# Side-chain changes in a minibinder for a CHAD domain-containing protein

The target is a CHAD domain-containing protein from Verrucomicrobiota.

Target sequence: MTQKRSKVSALIQGALCPERRQTRSLLRKASRGNVHAFMQAVTPYMSLVSEYLYLAGFTEQKARLLELTRVLCDCWRYLPYTRRVSDFERFLQVRLERSQEQAVPSFDGVHKVLNGLSHDGRFLLVARVFHDWSHKALKLSLRTRTSEIRETLLNLRCALCGVETDKLSYVELAQVSRVNEMLEGTHSDKICRKIEKEVGNQYHALQFKADWLVYRCELADLQTEMTLNGEQIAELSDATIKQIKQQPMEKPRLYDSLINQISFNRLPLL

Starting binder sequence: MTKAQILRILIRIANEIIIANLQSGKRTVGPSNSFLGDGVLDFIEDKAQEYLEKGMTEEEVKEQFTKDFNEFLAAH

Modelled complex:
Amino acid sequence: MTQKRSKVSALIQGALCPERRQTRSLLRKASRGNVHAFMQAVTPYMSLVSEYLYLAGFTEQKARLLELTRVLCDCWRYLPYTRRVSDFERFLQVRLERSQEQAVPSFDGVHKVLNGLSHDGRFLLVARVFHDWSHKALKLSLRTRTSEIRETLLNLRCALCGVETDKLSYVELAQVSRVNEMLEGTHSDKICRKIEKEVGNQYHALQFKADWLVYRCELADLQTEMTLNGEQIAELSDATIKQIKQQPMEKPRLYDSLINQISFNRLPLL
Amino acid sequence: MTKAQILRILIRIANEIIIANLQSGKRTVGPSNSFLGDGVLDFIEDKAQEYLEKGMTEEEVKEQFTKDFNEFLAAH
């Protein structure tokens, strides 16, 4: 039986991912040209995209909202290439990589560690850590193995905490990896208590958890600058609606559709 | 001080005290509170809010929380 979660724990977990069943229905309607259904489907992603763009170097609000509008317009334009929510999310992930090529992060102070994030690390920071996307959703959307997601998330948290995994002994890396599993929030309370007994007297495990929690608090402050308020959401929505009403969607050819089912790494716009 | 600045200080102090107790052979908090568990994090959150509302300085926060957390551990 779990007790009420700490407000610190809730703050660190971030916002919840939108319900995928509703998103699938809205994306189907949108693919038939329904602009309102499209906007309903993408509104839950707007904060995720804004946060990614901020972390990629779009720290000025005007430039960030302009690029966010371009991202959403591309999502509309190529919507017929996406049949499932995971296809749409894969497109979004690939499209954001294009955005990061146009900017260079230049964070200072405690946030200097953000400057070295890869595209995959930045996307997982936002999608997994900030927005609590499930490992299943990430597996489907990133077209990768669960083991690679875990490894990338471990490397992400280590990088943000200044832990060089290459310099850890086998035992030390195992300890840090077990703590990372707890931090993922996918284990039951019973499994988490078992991990605590396993590593709870190990200095590296205690220090890694504390260092992550401390930095996550710093990230929560920064997240208030990355997120969108209601006025910004309204502005973004109006700009996006205006542009997509004037732009036809791209229709996939039969051949292109078969290739995209096998591999989504060859998007037509890229 | 922002709430996040206070929280980072409290988490570091709590962790340092827990490590020091472990190294000296003293008992840490019980299983549900060990390893910066939810009970410890609840206490940290409550104290961070209290210190923020009182407008305490960084040095006042460090001194007061060291005392408050040791009392918390003794009671639990």

All structures and binding effects described here come from computation, with nothing measured at the bench.

1. The change L22->Y, in the binder's first helix, is predicted to be very damaging compared with the starting design, which serves as the baseline. Leucine rests against N201 in a target loop, whereas with tyrosine the model cannot place the binder reliably. The larger, stiffer ring may not fit beside that loop.

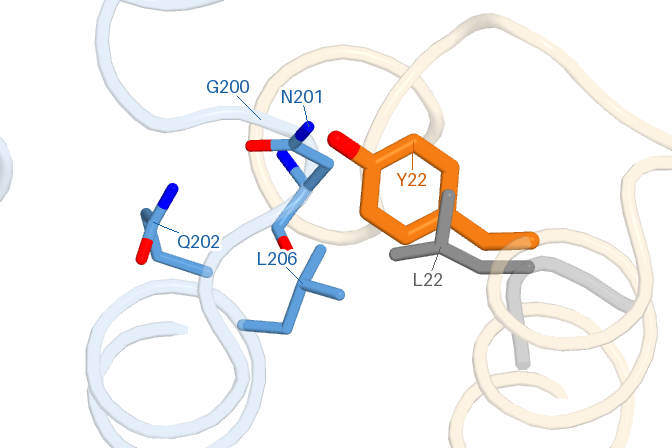
L22->Y laid onto the earlier design's pose near target N201 and L206, with the old side chain in gray, the new one in orange and target residues in blue. In every panel, a dashed line is a polar contact in that particular model; the text follows the consensus of the predictions, so the two can differ.

2. With R8->G, also in the first helix, the binder scores far above the baseline. Arginine lies against target V214 and forms a salt bridge with E218, while glycine only grazes V214. These contacts do not explain the gain, since losing a salt bridge and putting glycine in a helix are both usually costly. Perhaps the long side chain hinders the helix from settling against the target. This variant becomes the baseline.

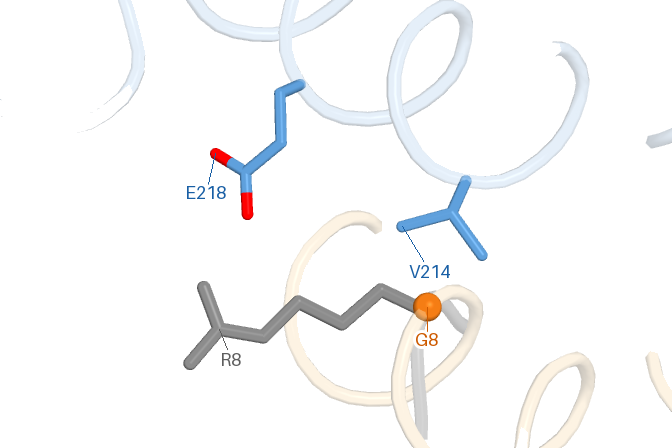
R8->G beside target V214 and E218.

3. One helical turn along, R12->V is predicted to destabilize the complex severely. Arginine leans on target V214, which the shorter valine hardly reaches. In the binder's loop, F35 also loses contact with target V179, M182 and A205, and binder D38 comes close to the similarly negative target D189. The arginine's reach may help hold the whole binder in position, and R12 stays.

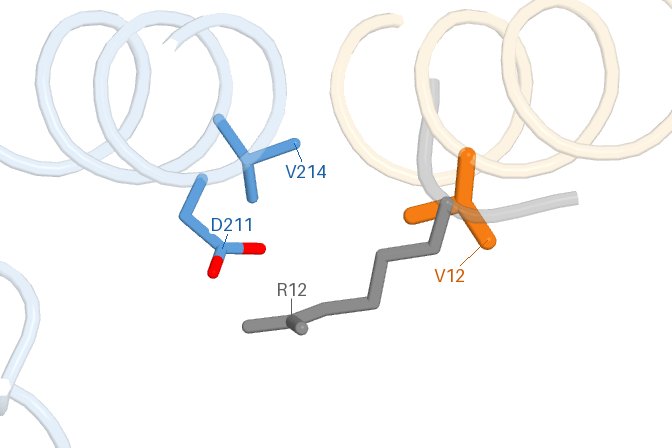
R12->V with target D211 and V214.

4. The loop change L36->K makes the design much less likely to bind, by the model. Leucine sits against target A210 and L213 while its backbone hydrogen-bonds to K209. Lysine trades all of this for a salt bridge with target D189. The binder shifts, and its F35 parts from target V179, E196 and G200. The new charge pair seems a poor substitute for a nonpolar anchor.

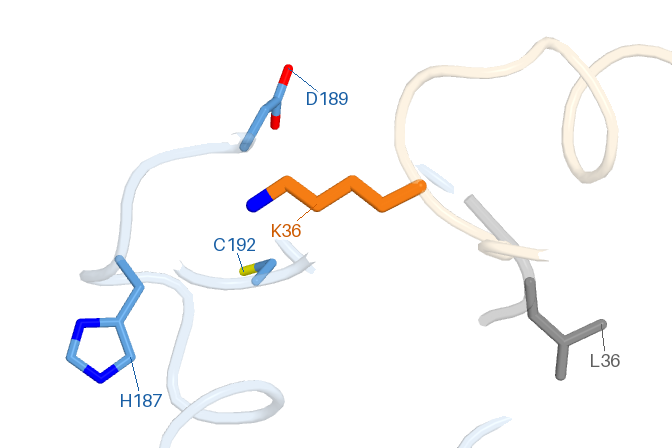
L36->K near target H187, D189 and C192, with the old binder laid onto the new pose.

5. At the same position, L36->I scores below the baseline. Isoleucine keeps the backbone hydrogen bond to target K209 but loses the contacts with A210 and L213, and binder F35 loses its own backbone bond to K209. Being nonpolar is apparently not enough here: isoleucine branches closer to the backbone than leucine and may seat the loop differently. The binder keeps L36.

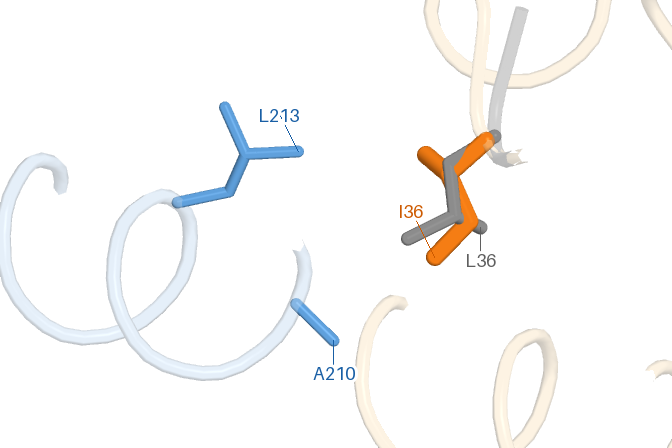
L36->I next to target A210 and L213.

6. Back in the first helix, I11->Y is predicted to be highly damaging. Isoleucine nestles against a nonpolar patch formed by target A210, L213 and V214, and the tyrosine variant has no dependable bound arrangement. A likely reading is that the space between the helices suits a compact aliphatic group and cannot take a ring with a polar tip.

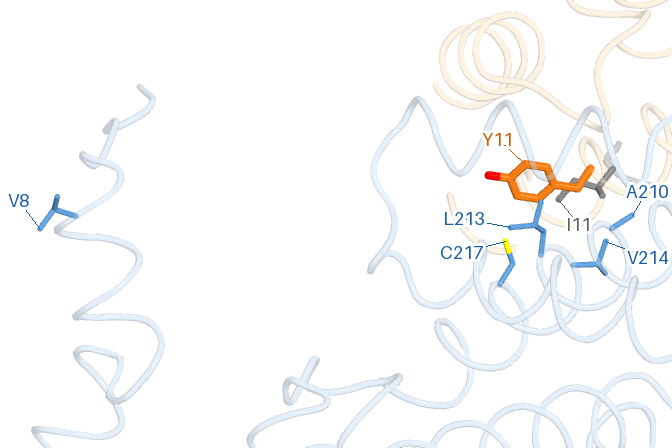
I11->Y among target V8, A210, L213, V214 and C217.

7. The variant carrying I19->H, further along that helix, scores far below the baseline. Histidine touches target Y203 and L206 just as isoleucine does, although binder F35 loses contact with target G200. So small a difference does not account for the size of the drop. One possibility is that the polar ring pays a price for leaving water to lie on this largely nonpolar surface.

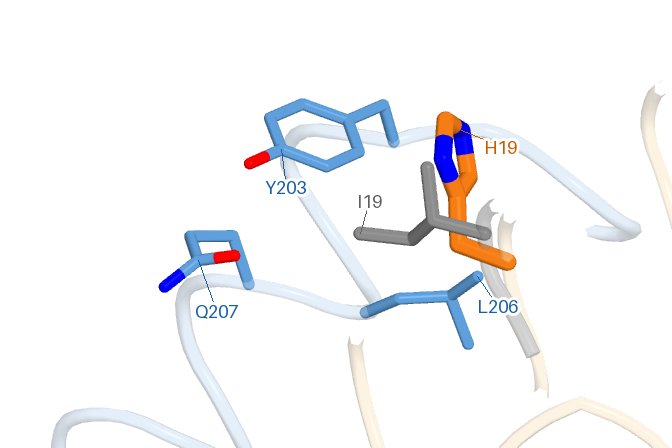
I19->H alongside target Y203, L206 and Q207.

8. In the second helix, L41->A is predicted to destabilize the complex strongly. Leucine presses against target V8, whereas alanine merely brushes S6 and V8. The binder moves: its N15 loses a hydrogen bond to target Q207, and its F35 gains target L213 but leaves V179 and M182. This suggests that the leucine's bulk props the binder at an angle that suits its other contacts.

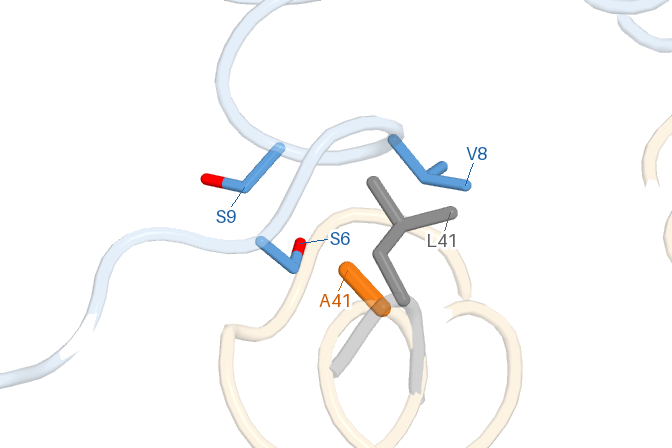
L41->A near target S6, V8 and S9, with the old binder laid onto the new pose.

9. Near the start of the first helix, A4->I leaves the design far less likely to bind, by the model. Alanine meets both C217 and D221 of the target. Isoleucine retains only C217, and binder F35 loses target G200. A branched, purely nonpolar group may be an awkward neighbor for the aspartate, adding bulk while offering it no hydrogen bond.

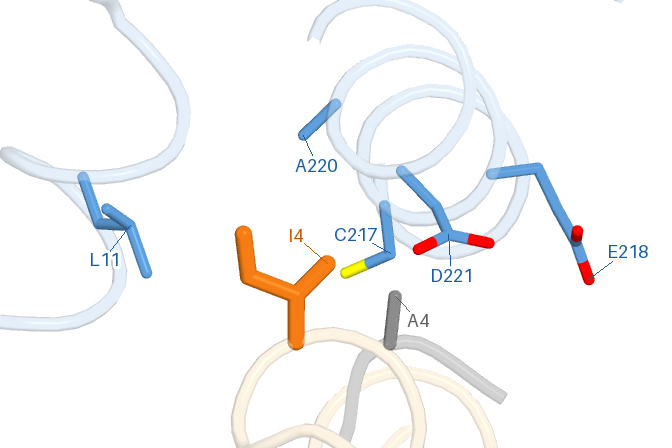
A4->I with target C217, D221 and nearby residues.

10. L7->W, a turn further into the helix, scores far below the baseline. Both side chains contact target C217, so the contacts give no clear explanation. Tryptophan is much larger than leucine and picks up no new partner, which hints that its extra volume is hard to accommodate.

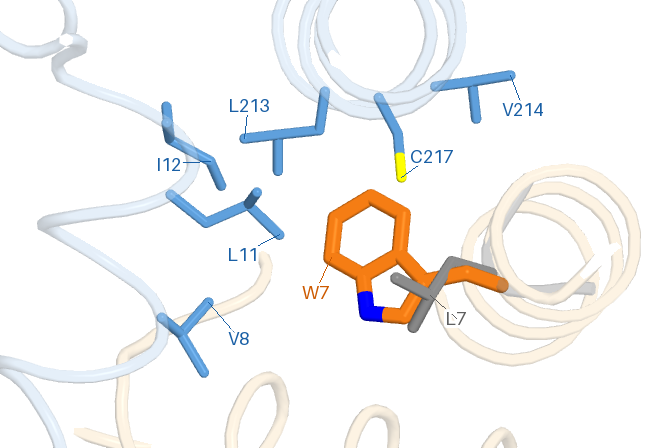
L7->W among target V8, L11, L213 and C217.

11. The change I19->W is predicted to be very damaging. Tryptophan preserves the isoleucine's contacts with target Y203 and L206 and extends to N201 and Q202, so touching more of the target is no guarantee of a better prediction. Taken with the histidine variant, this suggests that the site prefers a compact aliphatic side chain to a flat aromatic ring.

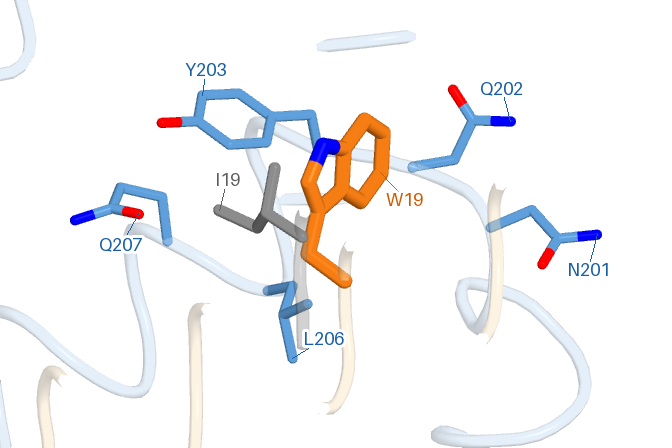
I19->W beside target N201, Q202, Y203 and L206.

12. In the loop, G37->K brings a large predicted destabilization of the complex. Glycine lightly touches target E196, while lysine makes only glancing contact with G185 and H187 as the binder repositions. Binder L41 gains target I12, and binder F35 gains target L213 but loses V179, M182 and E196. Adding a long, charged side chain appears to pull the loop out of its seat.

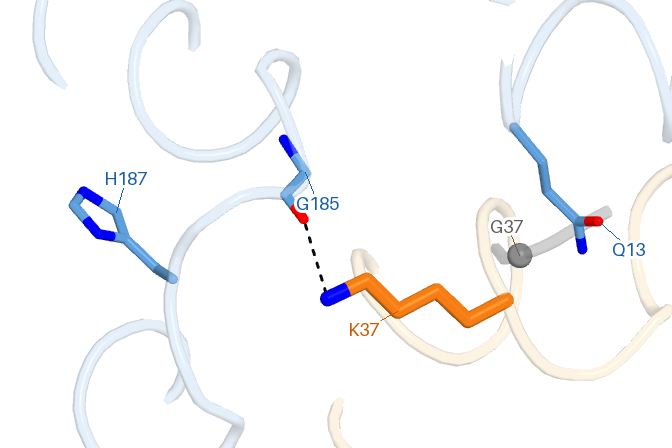
G37->K near target Q13, G185 and H187, with the old binder laid onto the new pose.

13. With G37->H, the design is less likely to bind, by the model. The glycine's faint contact with target E196 gives way to no consistent contact at all, and binder F35 loses target V179, E196 and A205. Both replacements thus disturb the phenylalanine two residues away. Glycine's small size or backbone freedom may be what lets this loop take its shape, and G37 stays.

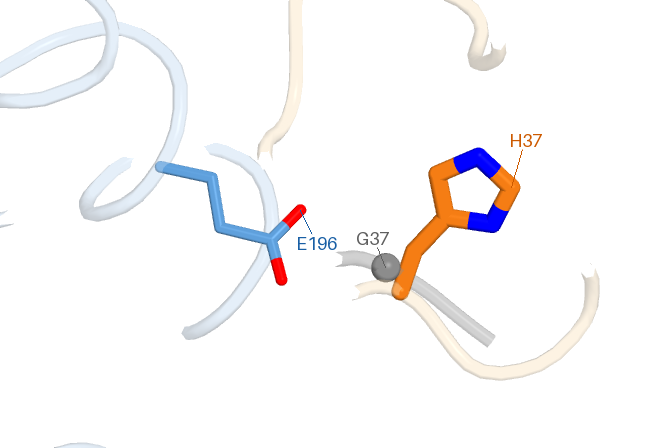
G37->H with target E196.

14. N15->H, in the middle of the first helix, scores below the baseline. Like asparagine, histidine hydrogen-bonds to target Q207 and touches A210, and it also lies against L206 and Q207. Binder F35, however, loses target V179, G200 and A205. The larger ring may be making its local contacts at the expense of the loop's fit.

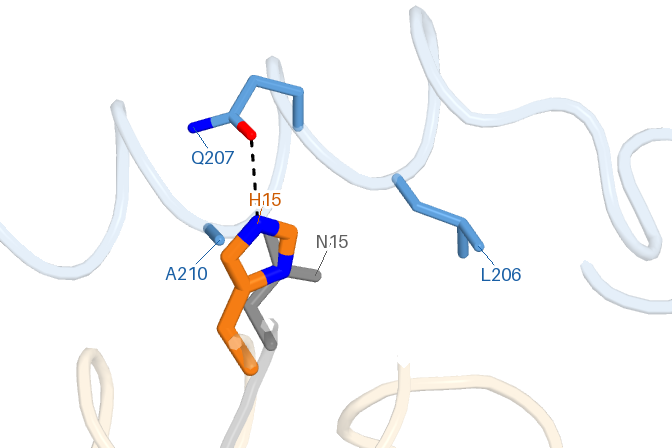
N15->H next to target L206, Q207 and A210.

15. The change A4->N, early in the first helix, is predicted to be advantageous. Asparagine keeps the alanine's contacts with target C217 and D221 and adds a hydrogen bond to D221. Its amide can donate to a carboxylate, which isoleucine cannot do, and that plausibly explains why the two replacements fare so differently. A4->N joins R8->G in the baseline.

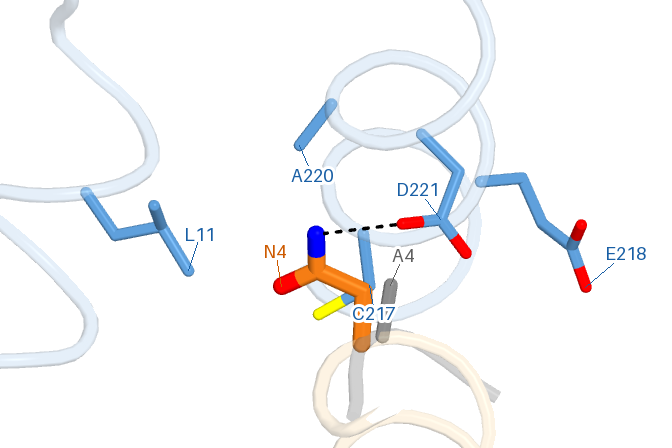
A4->N with target C217, D221 and nearby residues.

16. In the loop, F35->L is predicted to be tolerated, scoring about level with the baseline. Phenylalanine contacts target V179, M182, E196, G200, A205, L206 and K209, with a backbone hydrogen bond to K209. Leucine retains only L206. The contacts do not explain the even result, which is a reason for caution in blaming earlier drops on lost F35 contacts alone. The baseline keeps F35.

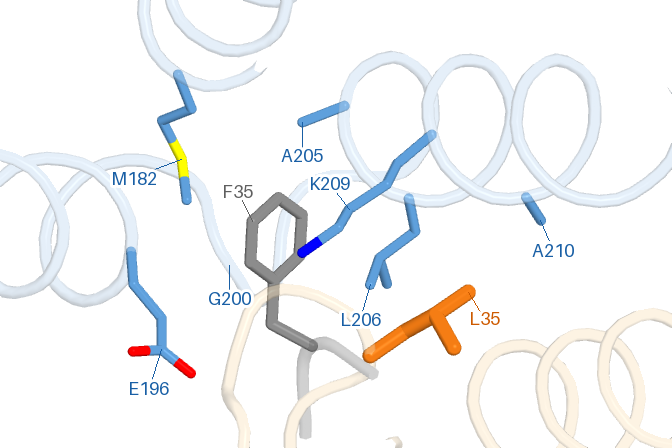
F35->L among target M182, E196, G200, A205, L206 and K209.

The best design overall carries R8->G and A4->N. It scores far above the starting design, and its interface is predicted with confidence.

Final binder sequence: MTKNQILGILIRIANEIIIANLQSGKRTVGPSNSFLGDGVLDFIEDKAQEYLEKGMTEEEVKEQFTKDFNEFLAAH

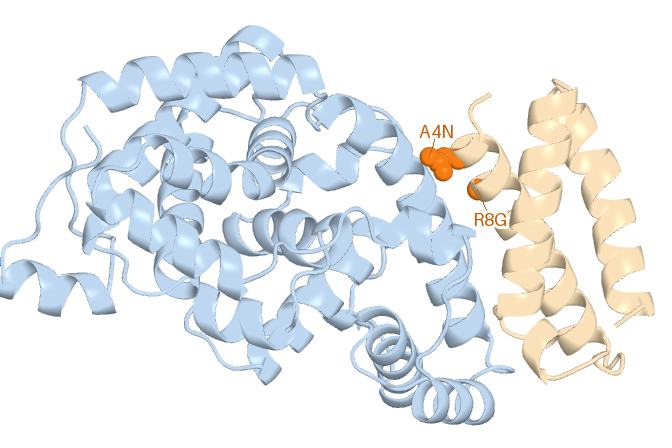
The whole final complex, with the target in pale blue, the binder in pale orange and the side chains that differ from the start as orange spheres.

For this target, the predictions favor a first helix that presents compact side chains to the target helix running from Y203 to D221. Aliphatic residues suit the nonpolar sites, with binder L7 at target C217, binder I11 on target A210, L213 and V214, and binder I19 on target Y203. Binder I18 and L22 extend the interface to target L206 and N201, respectively. Small amides are preferred opposite two polar groups, with binder N4 bonding to target D221 and binder N15 to target Q207; binder T2 also bonds to D221. Near target V214, binder position 8 does much better as glycine than arginine, yet position 12 does much better as arginine than valine.

In the binder's loop, the predictions favor leucine at 36, glycine at 37 and a nonpolar residue at 35, where phenylalanine and leucine score alike. In the best design, the backbones of binder F35 and L36 both hydrogen-bond to target K209. On the second helix, leucine is preferred to alanine at 41, opposite target V8, while binder E45 bonds to the backbone of target K7.

The model disfavors aromatic rings in place of binder L7, I11, N15, I19 or L22, isoleucine at 4 or 36, and lysine at 36 or 37. Neither an extra salt bridge nor a wider set of contacts is enough on its own to improve predicted binding.